The target is a TfoX/Sxy family protein from Acuticoccus. Its binding site spans several strands, their neighbouring loops and a helical region toward the C-terminus. The binder is a nanobody, and residues are numbered sequentially along each chain. All structures and outcomes here are model predictions, untested by experiment.

Target sequence: MDEADLQDLFAPFGPVTVNRMFGGKGVWADGVMIALVAYGELYMKTDAANAPMFEGEAPFSFRRGEKTITTNLVKLPAACFDDADMLVRYAASSLEAARRSAAKKPPRRARRGVRKER

Starting nanobody: QVQLQESGGGLVQAGGSLRLSCAASGRTSGIIYMGWFRQAPGTEREFVAAIRWSSGRTYYADSVKGRFTISIDKAKNTVYLQMNSLKPEDTAVYYCAAFVVFPDGDVQFYWGQGTQVTVSS

The predicted pose of the binder on its target:
Amino acid sequence: MDEADLQDLFAPFGPVTVNRMFGGKGVWADGVMIALVAYGELYMKTDAANAPMFEGEAPFSFRRGEKTITTNLVKLPAACFDDADMLVRYAASSLEAARRSAAKKPPRRARRGVRKER
Amino acid sequence: QVQLQESGGGLVQAGGSLRLSCAASGRTSGIIYMGWFRQAPGTEREFVAAIRWSSGRTYYADSVKGRFTISIDKAKNTVYLQMNSLKPEDTAVYYCAAFVVFPDGDVQFYWGQGTQVTVSS
Repeated sequence: MDEADLQDLFAPFGPVTVNRMFGGKGVWADGVMIALVAYGELYMKTDAANAPMFEGEAPFSFRRGEKTITTNLVKLPAACFDDADMLVRYAASSLEAARRSAAKKPPRRARRGVRKER
Repeated sequence: QVQLQESGGGLVQAGGSLRLSCAASGRTSGIIYMGWFRQAPGTEREFVAAIRWSSGRTYYADSVKGRFTISIDKAKNTVYLQMNSLKPEDTAVYYCAAFVVFPDGDVQFYWGQGTQVTVSS
């Protein structure tokens, strides 16, 4: 999937930023990463709240030394590529999961003057 | 939580060299990749280079291949960007970045504050 394909796919959901990163592509909405493209597959951010929507889909996994690391990025169901309403619902769920993940950390840096998190 | 601190930016003449550093602190055991992005005024932040922490495998944007070299010092939890043959179009704020996976599988992407690189003609 190239950047144009990703922009077209997510268009019904809203504006996203696509950037190349680490041999793949990141998809960003509202300042958080909602999806990753790796090895030709699109993986969506999940957590306990939206994981049931992705039941049966493979997570993004990779090797680190002898270990296999399994992430909470889970393959977008194939039906979402042909169903804009379904795509919007899944993308929105991934935005909320990404927001919950970002909120786990206390926001200690927000008050020491203007500090840009990058 | 991972904190990233860049250093080494500055003003340099075209054709010159500069070395950026980024020290990682906090829960660094989950770092999978570290790398560099850059942003010039009026443009989107763009990928420059990355290195896989465990293997040392490197990745470069086409615009910097052959001129920039990314490396790590694991003992210092530090990534470096050696920038040679600098051009005015390399002028940007350079951001350190880290891709981190925590034990529960949660994926986080961290940014540094940025360091200015200015290449004069």

At the start, the nanobody's framework and all three CDRs meet the target. Binder Y33, A50, Y59 and F99 gather around target F22, while CDR3 also reaches target K45, T71, N72 and S101. Mutations are always in the binder, and each variant is compared with the parent sequence, the best design up to that point.

## Variant 1: S54Y/D106E

For S54Y/D106E, the model expects binding to fall. In CDR2, tyrosine rests against target R64, which serine only grazed. In CDR3, glutamate keeps the aspartate's salt bridges to target K45 and K104 and its hydrogen bonds to target N72 and S101. The contacts do not explain the decline, and the parent sequence is kept.

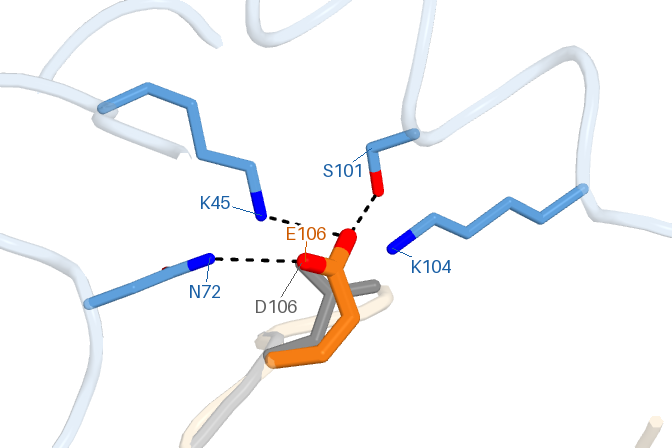
D106E is shown with the old side chain in gray, the new one in orange, and target K45, N72, S101 and K104 in blue. Throughout, dashed lines are the polar contacts of just the one model drawn; some don't hold up in repeat predictions, and the text doesn't count them.

## Variant 2: S29D/F99L/F109I

With S29D/F99L/F109I, the nanobody is predicted to bind better. In CDR1, D29 keeps a backbone hydrogen bond to target R64. In CDR3, L99 still lies against target F22. I109 retains target M21 and W28, gives up F22, and adds contact with M33 and a backbone hydrogen bond to K105.

The pose shifts, bringing binder F47 and A97 onto target F22 and letting binder R52 hydrogen-bond to target Y39, while binder W111 leaves target W28. Smaller hydrophobic side chains may let the surfaces settle together, though no mutation can be credited alone. This variant becomes the parent sequence.

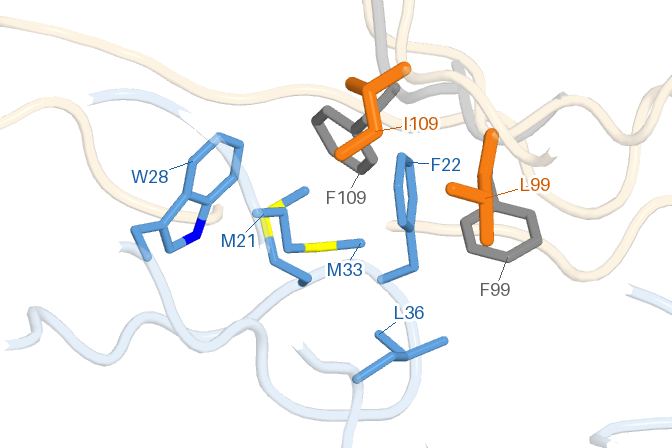
F109I and F99L are shown with target M21, F22, W28, M33 and L36.

## Variant 3: Y33M/R52F/D106L

Against the target, the Y33M/R52F/D106L form is predicted to perform far worse than the parent sequence. No reliable pose emerges, so only the old contacts can be read. The mutations remove an aromatic ring from beside target F22, a hydrogen-bond donor from target Y39, and a carboxylate from target K45, K104, N72 and S101. Leucine cannot replace those polar bonds, which is one plausible cause. The variant is discarded.

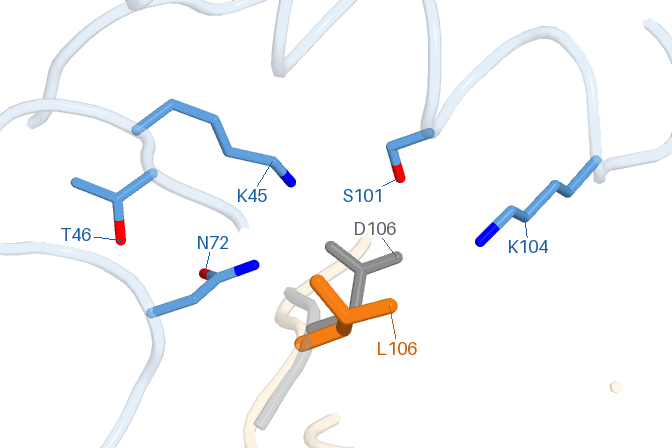
D106L is shown with target K45, T46, N72, S101 and K104.

## Variant 4: M34I/Y110L

Compared with the parent sequence, M34I/Y110L is computed to bind better. Position 34 in CDR1 only brushes target F22 with either side chain. In CDR3, leucine largely gives up the tyrosine's contact with target K105. Elsewhere, binder Y33 gains target G23 and binder Q1 loses target P106. These small changes offer no clear explanation, so the benefit may be indirect. Both mutations join the parent sequence.

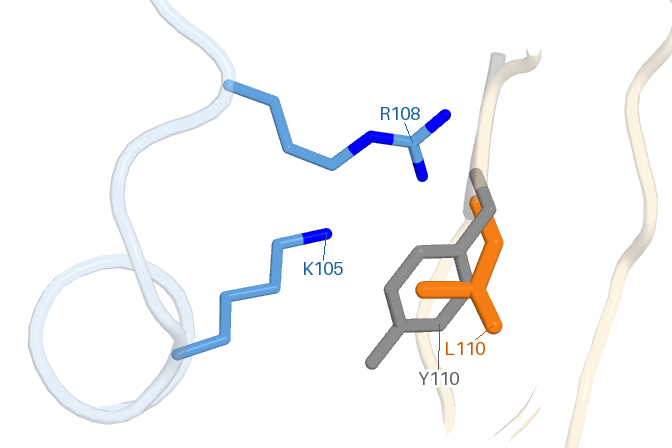
Y110L is shown with target K105 and R108.

## Variant 5: Y33A/G35A

In a word, the binding prediction for Y33A/G35A is worse. Both CDR1 alanines touch target F22, which G35 scarcely reached, but position 33 loses target G23. Framework residues F37 and F47 of the binder also lose target F22. Two methyl groups probably enclose that ring less well than the original arrangement does. The parent sequence stays.

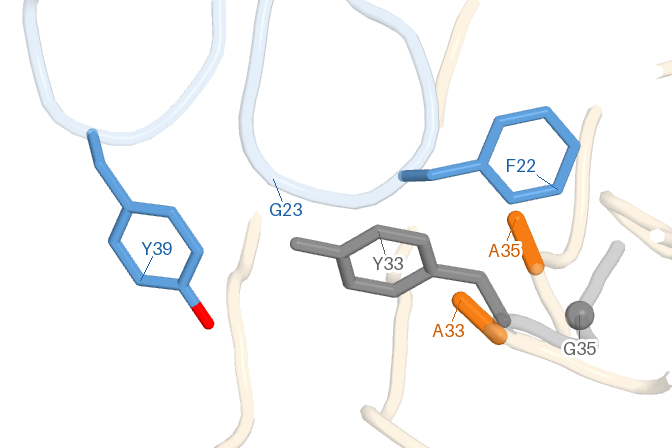
Y33A and G35A are shown with target F22, G23 and Y39.

## Variant 6: G30S/A97I

As a variant of the parent sequence, G30S/A97I is predicted to be a much weaker binder. Position 30 in CDR1 remains at the fringe of target R64. At the base of CDR3, isoleucine contacts target F22 as alanine did, but binder F37 loses that ring, binder Y33 loses target G23, and binder I32 loses target F60. The branched side chain may crowd the space around target F22, although losing a flexible glycine could also matter. Neither mutation is kept.

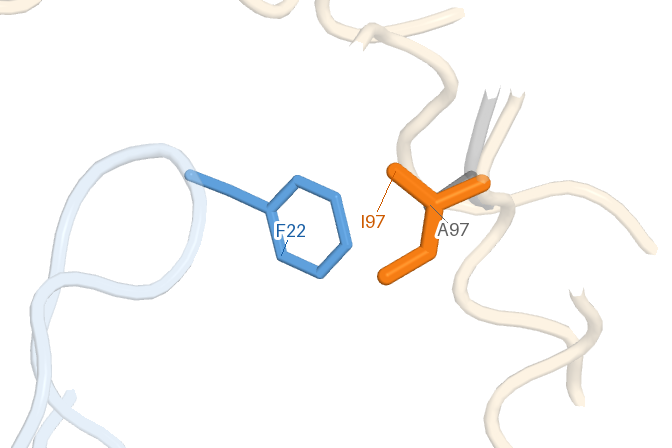
A97I is shown with target F22.

## Variant 7: A98I/L99V/V101S

For A98I/L99V/V101S, the model expects binding to fall sharply. All three positions lie in CDR3. I98 loses the alanine's marginal contact with target F22, while V99 still reaches it. S101 keeps target F62 but loses the valine's contacts with target I69 and T71, as might be expected of a small polar residue on a largely nonpolar patch. Binder I32, Y33 and A97 also lose contacts. The parent sequence is unchanged.

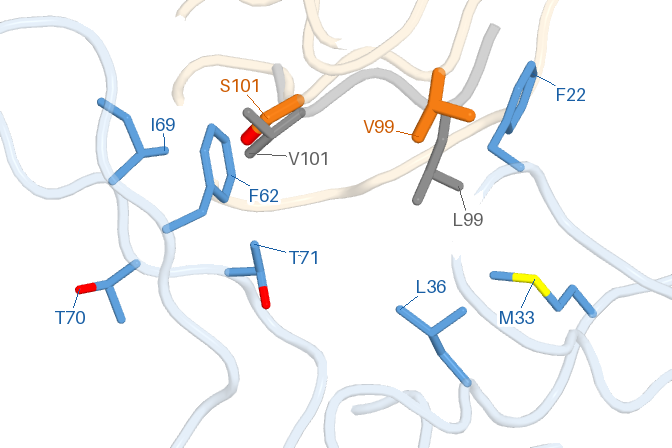
V101S and L99V are shown with target F22, F62, I69 and T71 among the surrounding residues.

## Variant 8: Y59T/D106N

With Y59T/D106N, the nanobody is predicted to bind far worse. In CDR2, the tyrosine lay against target G23, whereas threonine only skims that area. N106 still hydrogen-bonds to target N72 and S101, but the salt bridge to target K45 becomes a hydrogen bond. Neighbouring binder V107 loses its backbone bond to target N72. Asparagine has nearly the shape of aspartate, so the missing charge is a likely contributor, along with the lost ring. The variant is set aside.

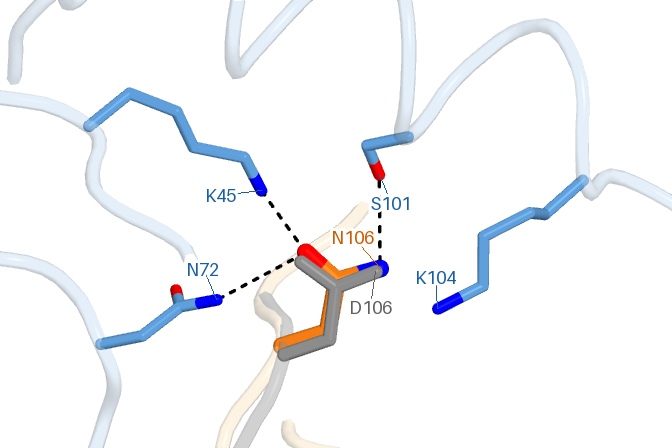
D106N is shown with target K45, N72, S101 and K104.

## Variant 9: I32A/D106N

Against the target, the I32A/D106N form is also predicted to perform far worse than the parent sequence. In CDR1, alanine keeps target F62 but no longer reaches target F60. N106 again forgoes the salt bridge, and binder V107 loses its backbone bonds to target K45 and N72. Two large declines sharing D106N suggest that this charge helps anchor CDR3, although neither variant isolates it. The parent sequence stands.

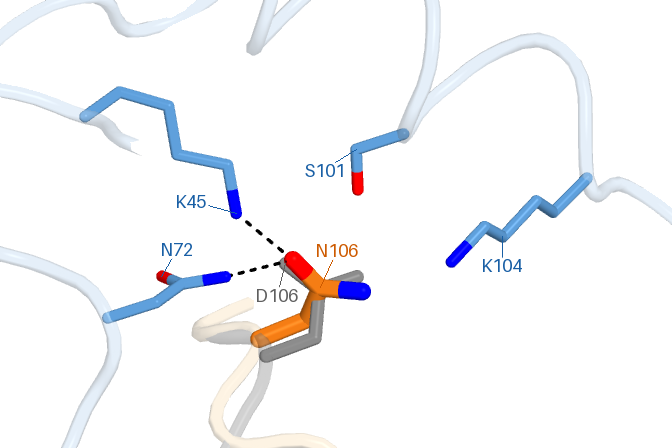
D106N in this variant is shown with target K45, N72, S101 and K104.

## Variant 10: I32L/Q108E

Relative to the parent sequence, I32L/Q108E is computed to bind worse. Leucine preserves contact with target F60 and F62. In CDR3, E108 forms a salt bridge with target K105 but loses the glutamine's hydrogen bonds to target S101. Unlike an amide, a carboxylate cannot donate a hydrogen bond to a backbone carbonyl.

The pose shifts, and binder D106 gains a salt bridge to target K105 while binder D104 loses one to target K104. The new charge pairs seem not to repay the disruption, and the variant is dropped.

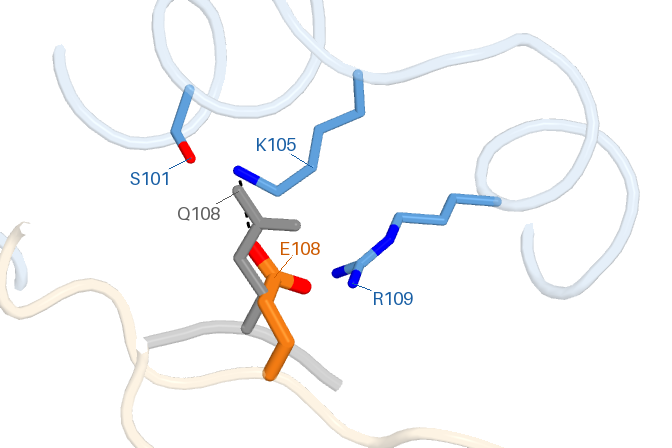
Q108E is shown with target S101, K105 and R109.

## Variant 11: A97N/V107T

In short, A97N/V107T is predicted to weaken binding. In CDR3, T107 keeps the valine's backbone bonds and its contact with target T71 and L73, and adds hydrogen bonds to target K45 and N72. N97 still touches target F22, but binder F37 loses that ring and binder Y33 loses target G23. The same losses accompanied A97I, which suggests little room at position 97. Burying more polar groups may carry a cost as well. Neither mutation is retained.

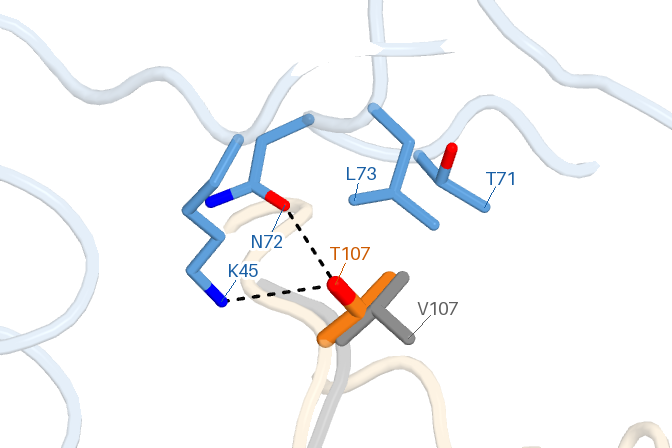
V107T is shown with target K45, T71, N72 and L73.

## Variant 12: I31E/L99E/V107Q

As a variant of the parent sequence, I31E/L99E/V107Q is expected to be a far weaker binder. It adopts a different pose. Position 31 in CDR1 trades a backbone bond to target R64 for contact with target F60 and F62. E99 hydrogen-bonds to the backbone of target F22, G23 and G24 instead of lying against F22. Q107 touches target M33, abandoning target K45, T71, N72 and L73. Polar replacements probably suit these hydrophobic contact sites poorly. The parent sequence is kept.

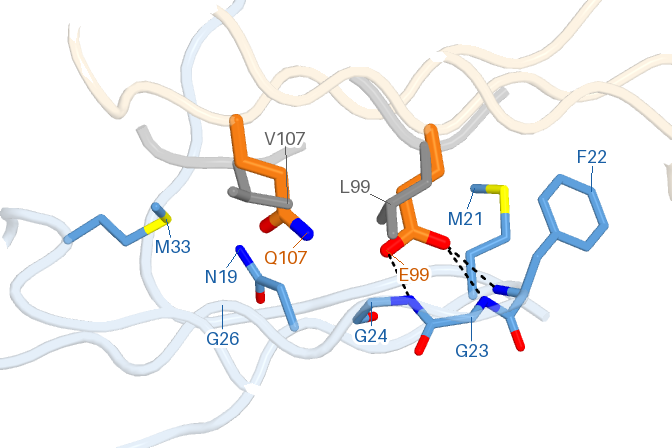
V107Q and L99E are shown with target M21, F22, G23, G24 and M33, with the old binder laid onto the new pose.

## Variant 13: I32Y/A50M/I109E

For I32Y/A50M/I109E, the model expects a steep fall in binding. Y32 keeps target F60 and F62, and M50 in CDR2 keeps target F22, but both are bulkier than before. E109 loses target W28 and M33 and the backbone bond to target K105, and only grazes target M21 and F22. The pose shifts. A carboxylate is a poor match for methionine and tryptophan, which may explain part of the decline. The variant is not carried forward.

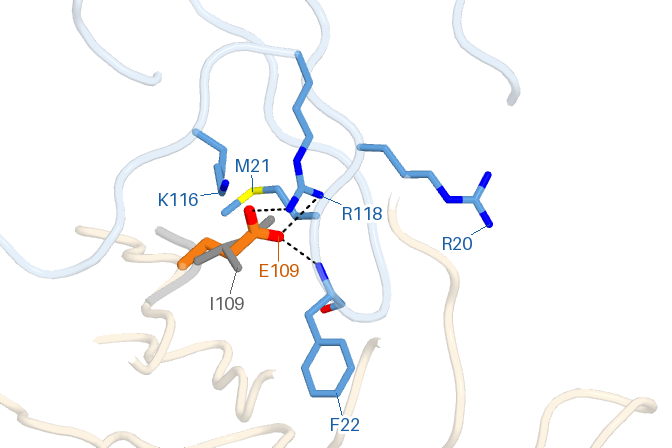
I109E is shown with target R20, M21 and F22, with the old binder laid onto the new pose.

## Variant 14: D29P/Y33M/G35I

With D29P/Y33M/G35I, the nanobody is predicted to bind far worse. The model cannot place it reliably, so the new contacts are unknown. In the parent sequence, D29 makes a backbone bond to target R64, Y33 covers target F22 and G23, and G35 lies just beside target F22. Removing the ring at 33 while adding bulk at 35 could spoil the fit around target F22. The parent sequence remains.

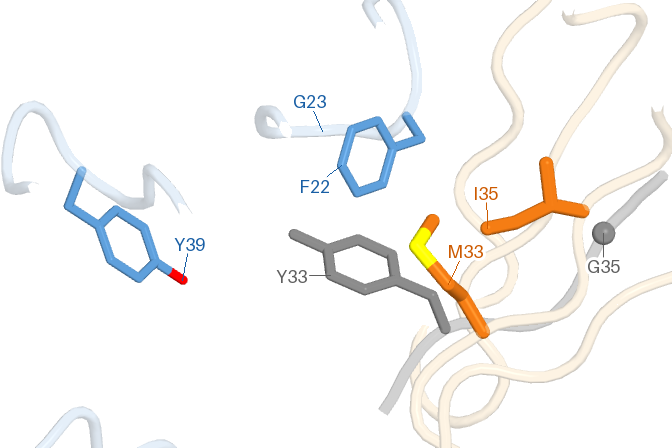
Y33M and G35I are shown with target F22, G23 and Y39.

## Variant 15: D29P/Y33F/G105S

Against the target, the D29P/Y33F/G105S form is predicted to perform on a par with the parent sequence. P29 loses the bond to target R64, and F33 keeps target F22 but not G23. In CDR3, S105 preserves the glycine's backbone bond to target N72, touches target T71 and hydrogen-bonds to the backbone of target T70.

Gains and losses may cancel. The result suggests that proline at 29 was not the main problem in variant 14, and that the ring at 33 matters more than its hydroxyl. With no clear gain, the parent sequence is kept.

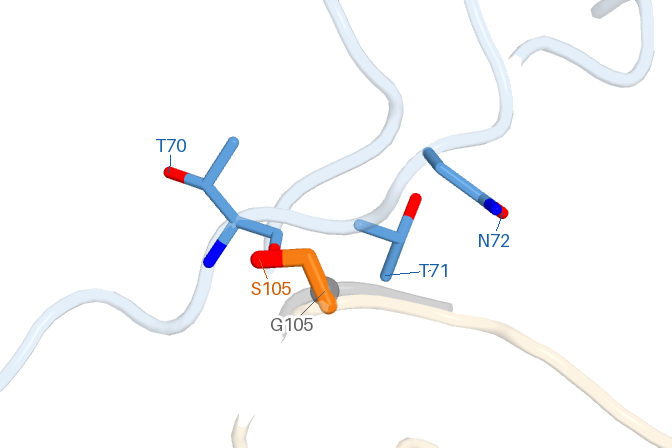
G105S is shown with target T70, T71 and N72.

## Variant 16: G30D/A98W/G105T

Compared with the parent sequence, G30D/A98W/G105T is computed to bind worse. D30 gains a salt bridge to target R64 and touches target I69. T105 keeps the backbone bond to target N72 and rests on target T70 and T71. W98, despite its size, remains as marginal to target F22 as alanine was. The added contacts do not explain the result, and strain from replacing two glycines or accommodating tryptophan is only a possibility. The variant is discarded.

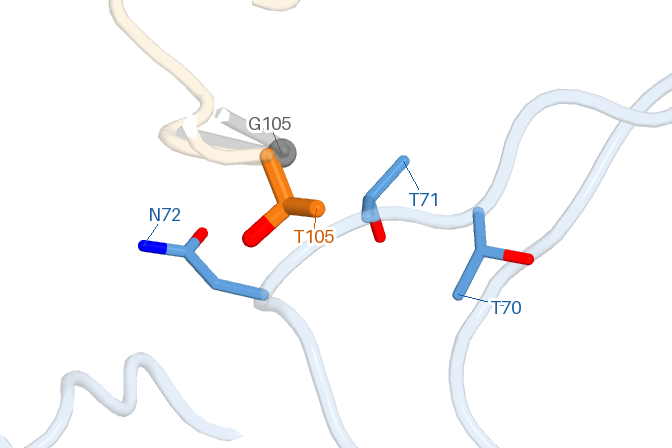
G105T is shown with target T70, T71 and N72.

## Variant 17: D29S/Y33S/L110Q

Put briefly, the binding prediction for D29S/Y33S/L110Q is worse. S29 keeps the backbone bond to target R64, and position 110 stays at the edge of target K105. S33 touches target F22 but loses G23, and binder V107 loses its backbone bond to target N72. Since F33 also loses target G23 without an overall decline, the missing ring is the likelier cost at this position. The parent sequence is retained.

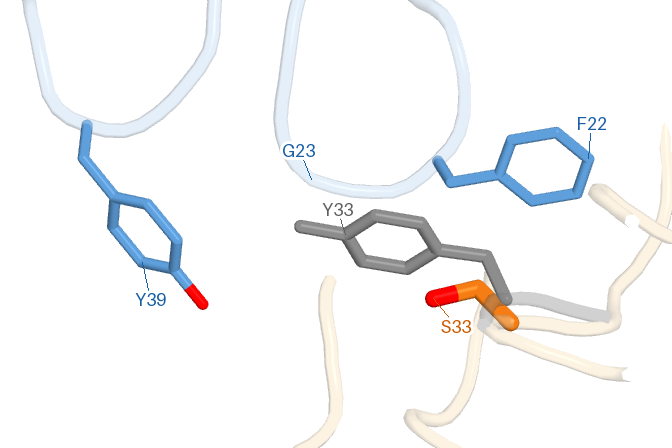
Y33S is shown with target F22, G23 and Y39.

## The resulting design

The best design is variant 4, which carries S29D/M34I/F99L/F109I/Y110L relative to the start. It is predicted to bind far better than the starting nanobody, and its interface is modelled with confidence.

Final nanobody: QVQLQESGGGLVQAGGSLRLSCAASGRTDGIIYIGWFRQAPGTEREFVAAIRWSSGRTYYADSVKGRFTISIDKAKNTVYLQMNSLKPEDTAVYYCAALVVFPDGDVQILWGQGTQVTVSS

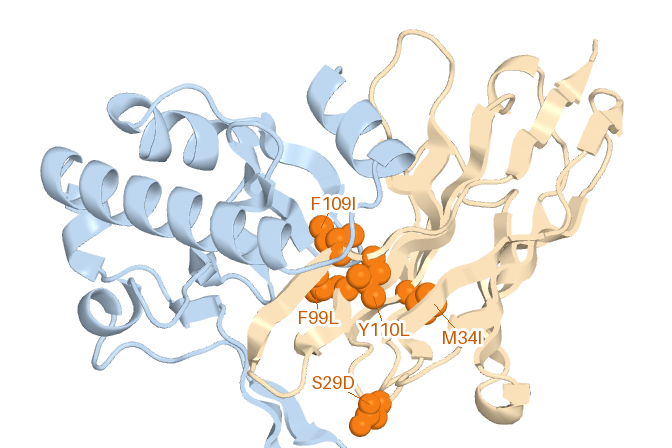
The final complex shows the target in pale blue and the binder in pale orange, with side chains that differ from the start as orange spheres.

## What the target wants

The predictions favor a close hydrophobic enclosure for target F22, built from binder Y33, F37, F47, A50, A97 and L99. They favor an aromatic ring at binder position 33, leucine at 99, and small residues at 35, 50 and 97. Aliphatic side chains suit the other nonpolar patches: binder I32 on target F60 and F62, V101 on target F62, I69 and T71, V107 on target T71 and L73, and I109 on target M21, W28 and M33.

On the polar side, the predictions favor aspartate at binder position 106, facing target K45, N72 and S101, and glutamine at 108, facing target S101 and K105. These accompany backbone bonds from binder G105 and V107 to target N72 and from V107 to target K45.

The changes to avoid are crowding target F22, putting polar or charged groups on the hydrophobic patches, and neutralizing binder D106. An extra salt bridge or hydrogen bond does not by itself signal better predicted binding. Because every variant combines mutations, these preferences for individual positions remain inferences.